Design review: an antibody Fv against an ApeI dehydratase-like protein

The starting design was an antibody Fv that sat across the strands and adjoining loops of its target, an ApeI dehydratase-like domain-containing protein from Pseudomonadota. Nothing was assayed: all structures and binding outcomes here were computed.

Target sequence: MSLPDAQLIEHGDTAVRLRILAEAGLVHFQGHFPGTPILPGVAQVDWAIRFAQQYFSPAGSCERIEALKFNDRVLPGETLELRLDWSADKATLRFAYTADGQAKSSGKVVFNP

Starting design: VH: QVQLQESGPGLVKPSETLSLTCTVSGFSVSSASLHWVRQAPGKGLEWLGVIDYNRRTNYNTPFTSRLTISVDTSKNQFSLKLSSVTAADTAVYYCAREKTSALEHWGQGTLVTVSS VL: EIVLTQSPDFQSVTPKEKVTITCRASQSVKKFFHWYQQKPDQSPKLLIKHASSLESGIPSRFSGSGSGTDFTLTINSLEAEDAATYYCQQVYSTISTFGQGTKLEIK

Predicted complex (target, then binder):
């Protein structure tokens, strides 16, 4: 699956902020759920990993995901801010999604060295 | 009900600092991205800058040396200071709240005239 | 800086006609793009966000289309109350910009 449209808001050595449009036409809303479209949590994690791979180039693949939290649903038409914080020493990504200042999800991804 | 209201002096002398406050209700400034936009008489909209909910600011290029946007969470307000004003800074000044990247809520605007 | 150029600057229109306003960006803004309406002596009002999403409470005669550099606002059956100035905005850059405006007048 392709990555969503994203705007790079901030790009530092170990931190990236992106603005992501959760367009109603995204395939991720199809069948999840009929009459009540909600962005799947797995899509949120997948996007965070793939953007981190783009910006930080981890040496290994995803080993495990820890501290995964889903605070609120992401609905079609919302604009997300994704913050990625990379620790190269620990091969660890921390991600957090917000929309209009409200927490949506967060977690930690550990990569193989 | 979300509301924004601009306040400040309507007349400012050249070379002085223009200072405006936006008082908001129906939401907290600590969780919002907040913009200033101005409109000179008979002219179009000019974006001045933003302070986001993480307290980061972005200012339009002509204003980077003169503009300060700040937040006072205890008063649920945010402010604009524009230093070294000239007649070219005469405009209606709007505060606005961003939602879904768009300026969804606007104050009614306040006219500031820069004149001796 | 991303420059937005609207066309036309002015248009005098008859009620019930279809009106089209365009906005061209100097570089791609994808769908990080909005339309506003400003009536005389009023604050701007959000009409359409993300190029094509109609804001709640806005009449269905308004529609928007486009992505990238070329955007269109359409009013399918103009009402007298639609006499206003219309502005496009890009939010793709961290420094946002507005178009110069398109003023619609009723004949």
């Amino acid at each position: 699956m392709s990555l969503p449209d994203a705007q790079l808001i901030e790009h530092g050595d170990t931190a990236v902020r992106l603005r992501i449009l959760a367009e109603a036409g995204l395939v991720h809303f199809q069948g999840h759920f009929p009459g009540t479209p909600i962005l799947p949590g797995v899509a949120q994690v997948d996007w965070a990993i793939r953007f981190a791979q783009q910006y930080f180039s981890p040496a290994g693949s995803c080993e495990r995901i820890e501290a995964l939290k889903f605070n609120d649903r992401v609905l079609p038409g919302e604009t997300l801010e994704l913050r990625l914080d990379w620790s190269a020493d620990k091969a660890t990504l921390r991600f957090a999604y917000t929309a209009d200042g409200q927490a949506k999800s967060s977690g930690k991804v550990v990569f193989n060295p | 009900q979300v509301q924004l209201q601009e306040s400040g002096p309507g007349l400012v002398k050249p070379s002085e600092t223009l200072s405006l406050t936006c008082t908001v209700s129906g939401f907290s400034v600590s969780s919002a991205s907040l913009h200033w936009v101005r409109q000179a008489p008979g002219k179009g909209l000019e974006w001045l800058g933003v302070i986001d909910y993480n307290r980061r600011t972005n200012y339009n290029t002509p204003f980077t040396s003169r503009l300060t946007i700040s937040v006072d969470t205890s008063k649920n307000q945010f402010s604009l200071k524009l230093s070294s004003v000239t007649a070219a800074d005469t405009a209606v000044y709007y505060c606005a709240r961003e939602k879904t990247s768009a300026l969804e809520h606007w104050g009614q605007g306040t006219l500031v005239t820069v004149s001796s | 800086e991303i420059v937005l150029t609207q066309s036309p600057d002015f248009q005098s229109v008859t009620p019930k006609e279809k009106v089209t306003i365009t906005c061209r960006a100097s570089q791609s803004v994808k769908k990080f793009f909005h339309w506003y309406q400003q009536k005389p002596d009023q604050s701007p009002k959000l009409l359409i966000k993300h190029a094509s999403s109609l804001e709640s409470g806005i009449p269905s005669r308004f529609s928007g289309s486009g992505s990238g550099t070329d955007f269109t606002l359409t009013i399918n059956s103009l009402e007298a109350e639609d006499a206003a100035t219309y502005y496009c905005q890009q939010v793709y850059s961290t420094i946002s910009t507005f178009g110069q405006g398109t003023k619609l007048e009723i004949k």

Numbering is sequential along each chain. Heavy D52, R56 and E98 formed salt bridges with target R17, E10 and R19, respectively, while the backbone of heavy T100 hydrogen-bonded to target T79 and D100. Light F32 lay against target A6, Q7 and R19, light H50 met target L21 and T79, and the backbones of light V91 and Y92 bonded to target Q7.

Step 1. Mutating T to N at heavy position 100, in CDR-H3, gave a predicted tighter binder than the start. Asparagine kept the backbone bonds to target T79 and D100, rested against target E78 and added a hydrogen bond to the target T79 backbone. Its amide probably reached a partner that the shorter threonine could not. The mutation was carried forward.

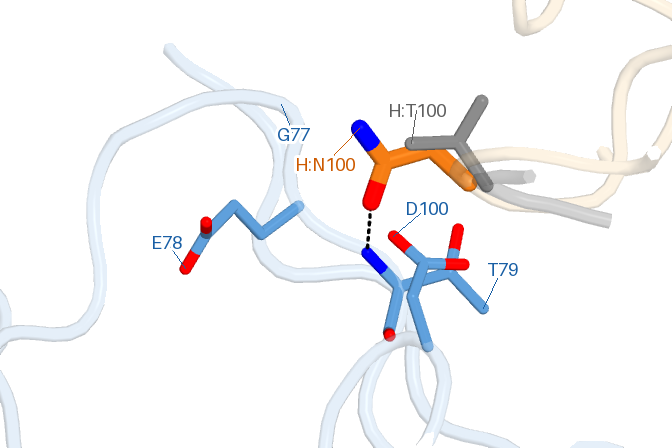
T to N at heavy 100 beside target E78, T79 and D100, with the old side chain gray, the new one orange and target residues blue. Only one of the repeated predictions is pictured each time, with dashes for its possible hydrogen bonds; the text goes by what most predictions agree on, which may be fewer bonds.

Step 2. With F to Y at light position 32, in CDR-L1, computed binding compared unfavorably with the best design so far. Phenylalanine had covered target D5, A6, Q7, R19 and L21. Tyrosine hydrogen-bonded to the target backbone but packed only against R19 and L21, and light K30 lost a bond to target A6. The new bonds may not have repaid the cost of stripping water from the hydroxyl. Phenylalanine stayed.

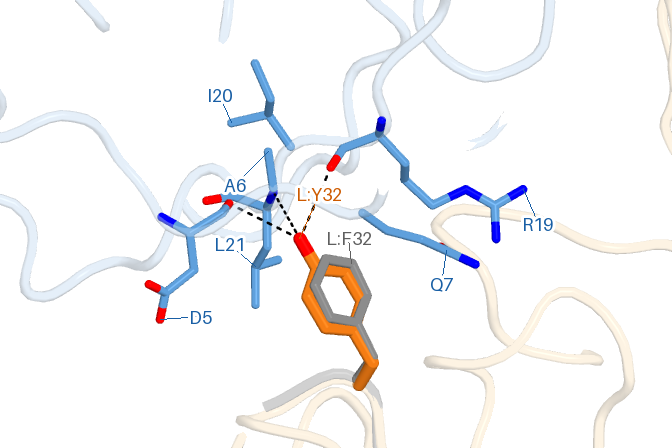
F to Y at light 32, with target D5, R19 and L21.

Step 3. S to T at heavy position 31, S to D at heavy 101 and S to W at light 96 amounted to a neutral change in predicted binding. In CDR-H3, aspartate kept serine's contact with target R19 and added a hydrogen bond to target T79, but heavy E98 lost its salt bridge to R19, perhaps cancelling the gain. The other new residues only grazed the target. The set was not kept.

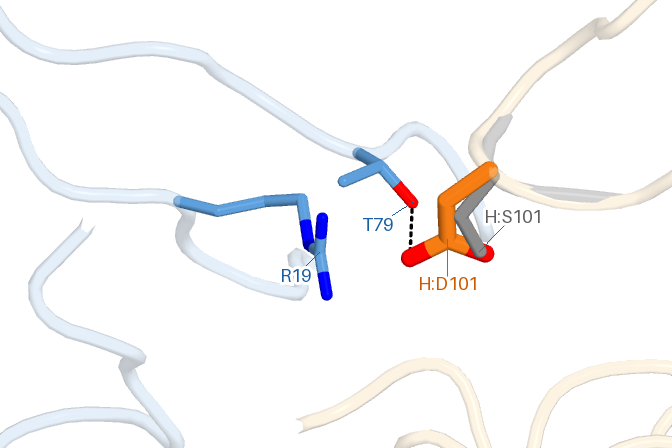
S to D at heavy 101, with target R19 and T79.

Step 4. For N to Q at heavy position 54, F to W at light 32 and S to W at light 96, the prediction was, in a word, better. The longer glutamine in CDR-H2 turned a glancing contact with target R17 into a hydrogen bond. Light W32 shifted the packing onto target strand residues R19, I20, L21 and T79, a surface that plausibly suited its broader ring, while light W96 found no stable partner. Heavy S101 moved from target R19 to bond with T79, and heavy E98 lost its salt bridge. All three mutations were carried forward, their separate contributions unresolved.

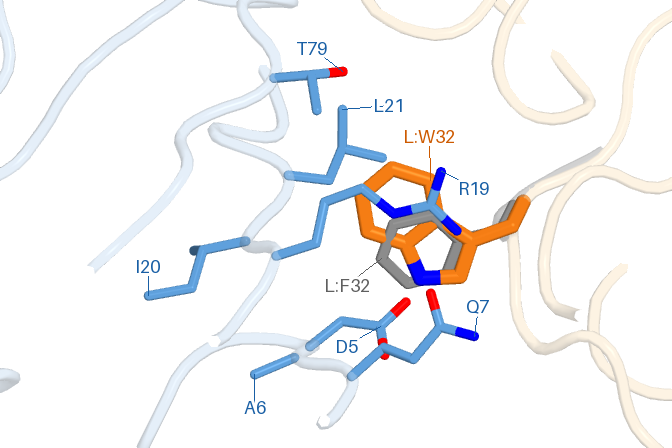
F to W at light 32, with target R19, I20, L21 and T79.

Step 5. Once S to Q at heavy position 101 was introduced, modelled binding became far weaker. Glutamine traded serine's hydrogen bond to target T79 for one to R19. Backbone bonds from heavy N100 to target T79 and from light V91 to target R19 disappeared, suggesting that the longer side chain crowded its neighbors. Serine stayed.

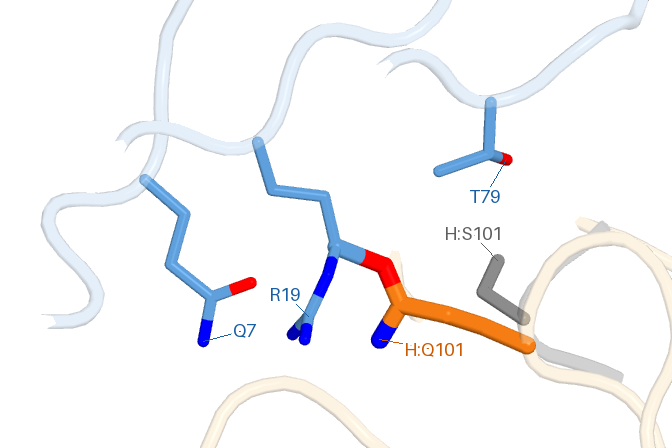
S to Q at heavy 101, with target Q7, R19 and T79.

Step 6. Incorporating Q to A at heavy position 54, W to F at light 32 and V to T at light 91 reduced predicted affinity. Alanine could not hydrogen-bond to target R17, and the smaller ring gave up target I20 and T79. Threonine, in CDR-L3, preserved the backbone bond to target R19, while heavy R56 switched its salt bridge from target E10 to E81. The set was dropped.

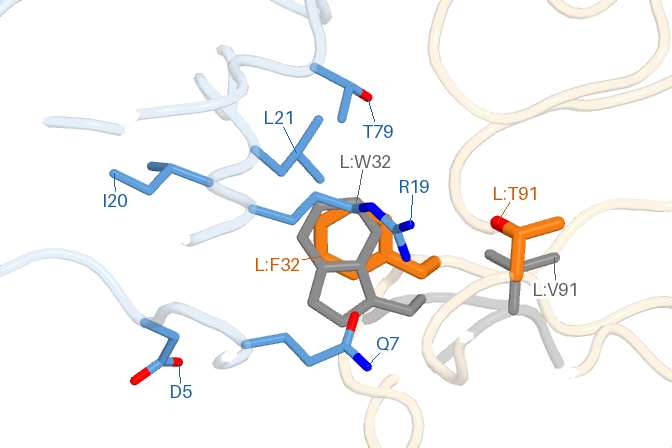
W to F at light 32 and V to T at light 91, with target R19, I20, L21 and T79.

Step 7. The variant with Y to N at heavy position 53, W to Y at light 32 and V to W at light 91 was predicted to be far looser than the best design so far. Asparagine only brushed target G101, where the ring had rested. Light W91 took over target R19, L21 and T79, and light Y32 lay toward target D5 and Q7, possibly displaced by that bulk. Heavy N100 lost its backbone bond to target T79. Nothing was kept.

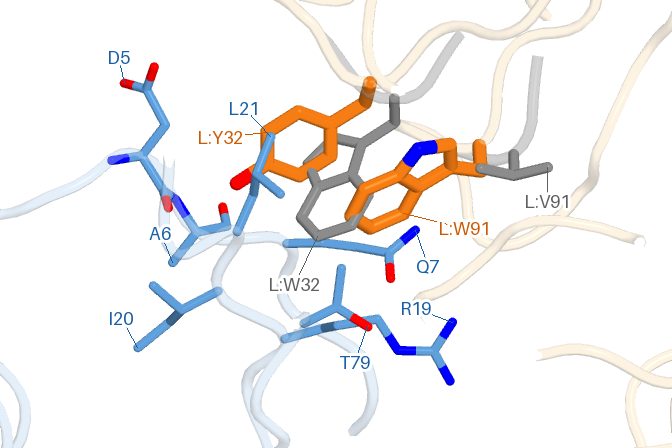
W to Y at light 32 and V to W at light 91, with target D5, Q7, R19, L21 and T79.

Step 8. With K to R at heavy position 99, S to H at heavy 101 and W to L at light 32, computed binding compared very unfavorably with the best design so far. The mutations removed the serine that bonded to target T79 and the ring that covered target R19 through L21. The variant could not be placed reliably, so no new contacts could explain the result, and it was discarded.

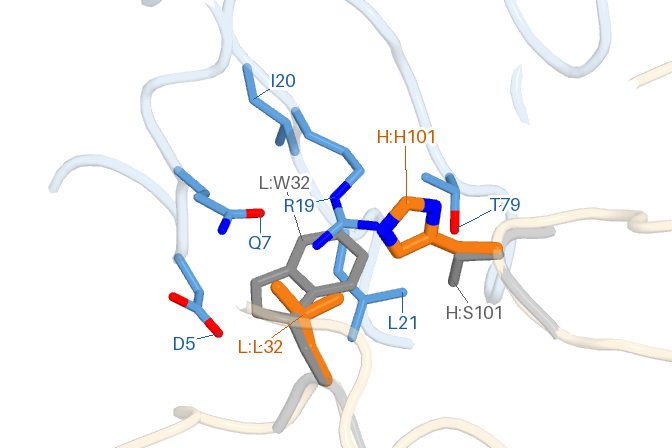
W to L at light 32 and S to H at heavy 101, laid onto the earlier design's pose beside target R19, L21 and T79.

Step 9. S to I at heavy position 31, Y to F at heavy 53 and S to E at heavy 101 amounted to a large downgrade in predicted binding. Isoleucine remained peripheral, and phenylalanine still lay on target G101. Glutamate formed a salt bridge with target R19 but lacked serine's bond to T79. Heavy E98 also came near the like-charged target D100, and heavy R56 let go of target E10. These costs apparently outweighed the new charge pair, and the set was rejected.

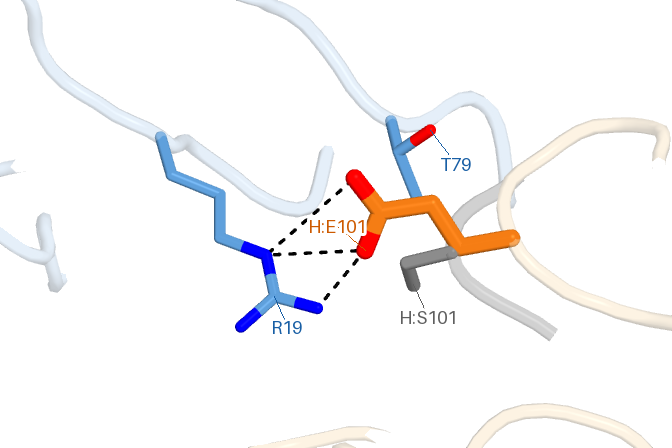
S to E at heavy 101, with target R19 and T79.

Step 10. For S to T at heavy position 33, L to V at heavy 34 and E to A at heavy 104, the one-word prediction was better. None of these CDR-H1 and CDR-H3 positions held a lasting target contact before or after. Heavy S31, however, settled against target G101 and hydrogen-bonded to Q102. Altered loop shape or the removal of a negative charge may have helped, but the contacts did not establish a cause. All three were carried forward.

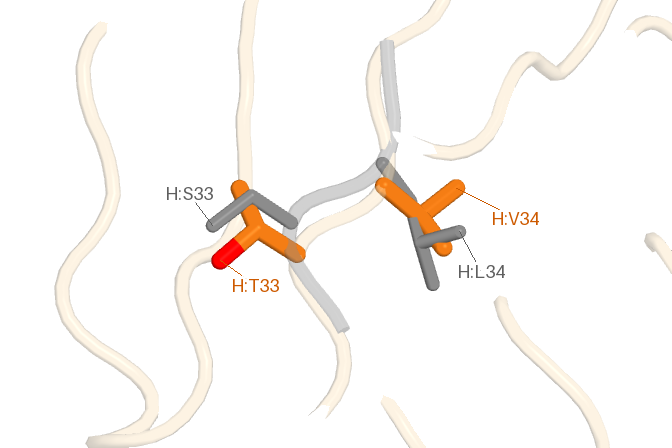
S to T at heavy 33 and L to V at heavy 34, with no target residue near enough to draw.

Step 11. Once R to Y at heavy position 56, K to H at heavy 99 and S to R at heavy 101 were introduced, expected binding became much weaker. Histidine gained a hydrogen bond to target D100, but tyrosine forfeited the salt bridge to target E10. Heavy R101 left target T79 and put a probably repulsive positive charge beside target R19, which lost its bond to the light V91 backbone. None was retained.

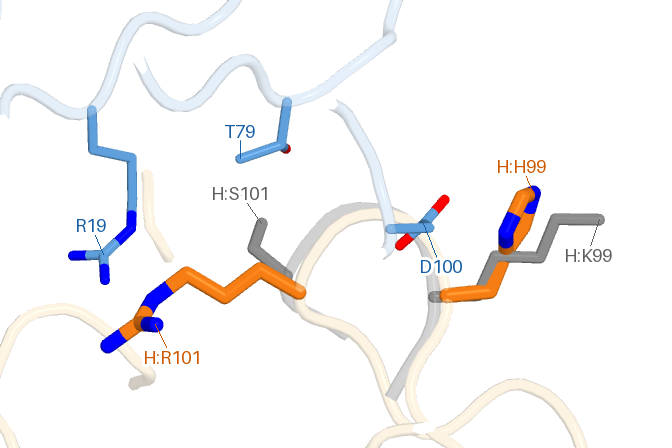
S to R at heavy 101 and K to H at heavy 99, with target R19, T79 and D100.

Step 12. Incorporating S to T at heavy position 31, S to D at heavy 101 and W to F at light 32 lowered computed affinity. Threonine lost the bond to target Q102, aspartate maintained one to target T79, and phenylalanine exchanged target I20 and T79 for D5 and A6. Both heavy mutations had been tolerated in step 3, which cast suspicion on the ring, although the Q102 bond had not yet formed then. The set was dropped.

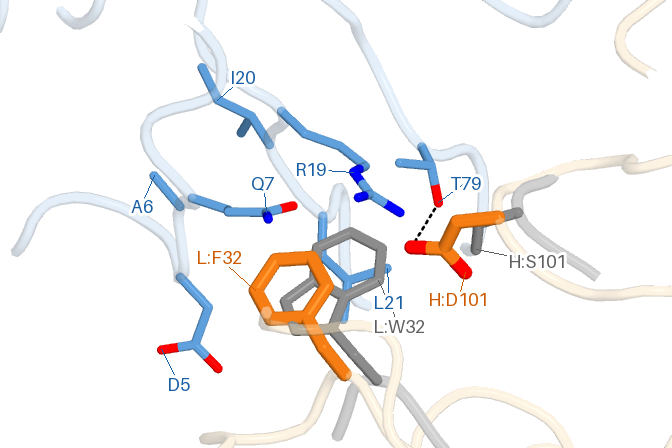
W to F at light 32 and S to D at heavy 101, with target D5, R19, I20 and T79.

Step 13. The variant with Q to G at heavy position 54, S to T at light 53 and W to S at light 96 was predicted to be on par with the best design so far. Neither light position engaged the target steadily, before or after. Bonds from heavy 54 to target R17 and heavy S101 to target T79 vanished, perhaps offset by heavy Y53 bonding to and packing against target E81. The variant was not adopted.

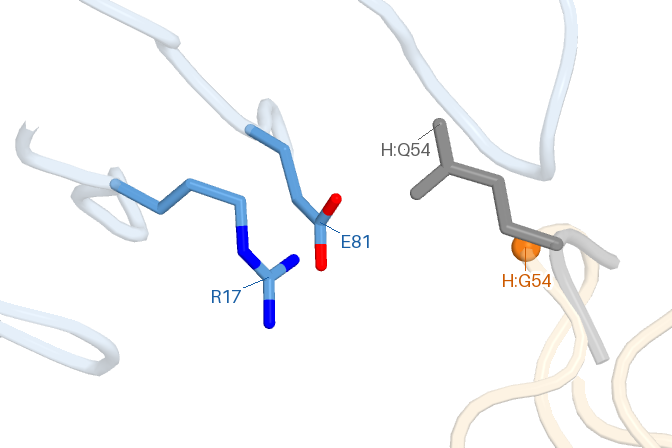
Q to G at heavy 54, with target R17 and E81.

Step 14. With Q to N at heavy position 54, S to T at heavy 101 and W to F at light 32, modelled binding compared very poorly with the best design so far. Asparagine fell short of target R17, threonine touched target T79 without hydrogen-bonding, and phenylalanine drifted toward target D5 through Q7. Bonds from heavy S31 to target Q102 and light V91 to target R19 also broke. Threonine's branch may have fitted badly, though its effect was not isolated. Nothing was kept.

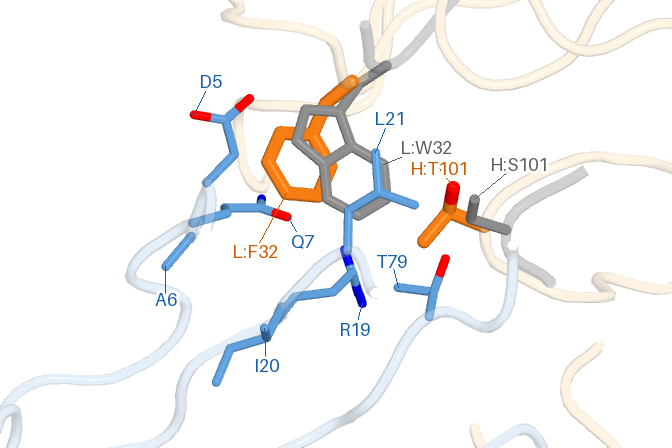
W to F at light 32 and S to T at heavy 101, with target D5, Q7, R19 and T79.

Step 15. Q to K at heavy position 54, W to F at light 32 and W to S at light 96 amounted to a predicted downgrade in binding. Lysine lost the bond to target R17, phenylalanine again missed target I20 and T79, and heavy S101 lost its T79 bond. Light 96 stayed uninvolved. Since step 13 had tolerated losing heavy Q54 and light W96, the smaller ring seemed the likelier cause, though lysine's charge could have contributed. The set was rejected.

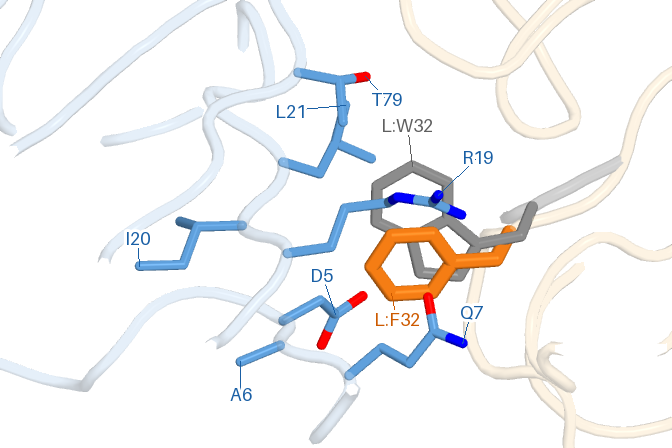
W to F at light 32, with target R19, I20, L21 and T79.

The best design overall came from step 10 and was predicted to bind far better than the start, with a confidently modelled interface. It carried heavy T33, V34, Q54, N100 and A104, and light W32 and W96.

Final design: VH: QVQLQESGPGLVKPSETLSLTCTVSGFSVSSATVHWVRQAPGKGLEWLGVIDYQRRTNYNTPFTSRLTISVDTSKNQFSLKLSSVTAADTAVYYCAREKNSALAHWGQGTLVTVSS VL: EIVLTQSPDFQSVTPKEKVTITCRASQSVKKWFHWYQQKPDQSPKLLIKHASSLESGIPSRFSGSGSGTDFTLTINSLEAEDAATYYCQQVYSTIWTFGQGTKLEIK

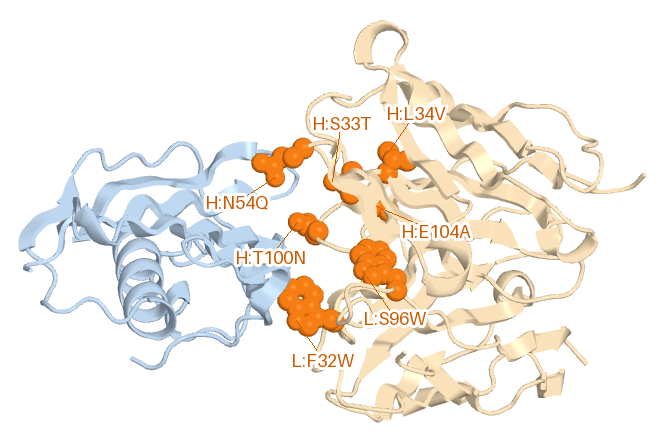
The final complex, with the target pale blue, the binder pale orange and side chains that differ from the start as orange spheres.

The predictions favored an interface centered on target R19 through L21 and T79. They preferred a broad tryptophan ring at light 32: every variant replacing it fared worse, although each carried other mutations. They also favored asparagine at heavy 100, the only gain shown in isolation, and a small, hydrogen-bonding serine at heavy 101. Support came from an aromatic ring at heavy 53 on target G101, a positive heavy R56 opposite target E10, the heavy S31 bond to target Q102, and backbone bonds from light V91 and Y92. Heavy 54 and light 96 appeared more permissive.

The predictions argued against tyrosine at light 32 and glutamine at heavy 101. Histidine, glutamate, arginine and threonine at heavy 101 appeared only in much poorer combinations, while aspartate was tolerated in one set. New side-chain bonds to target R19 were not favored when they came at the expense of bonds to target T79.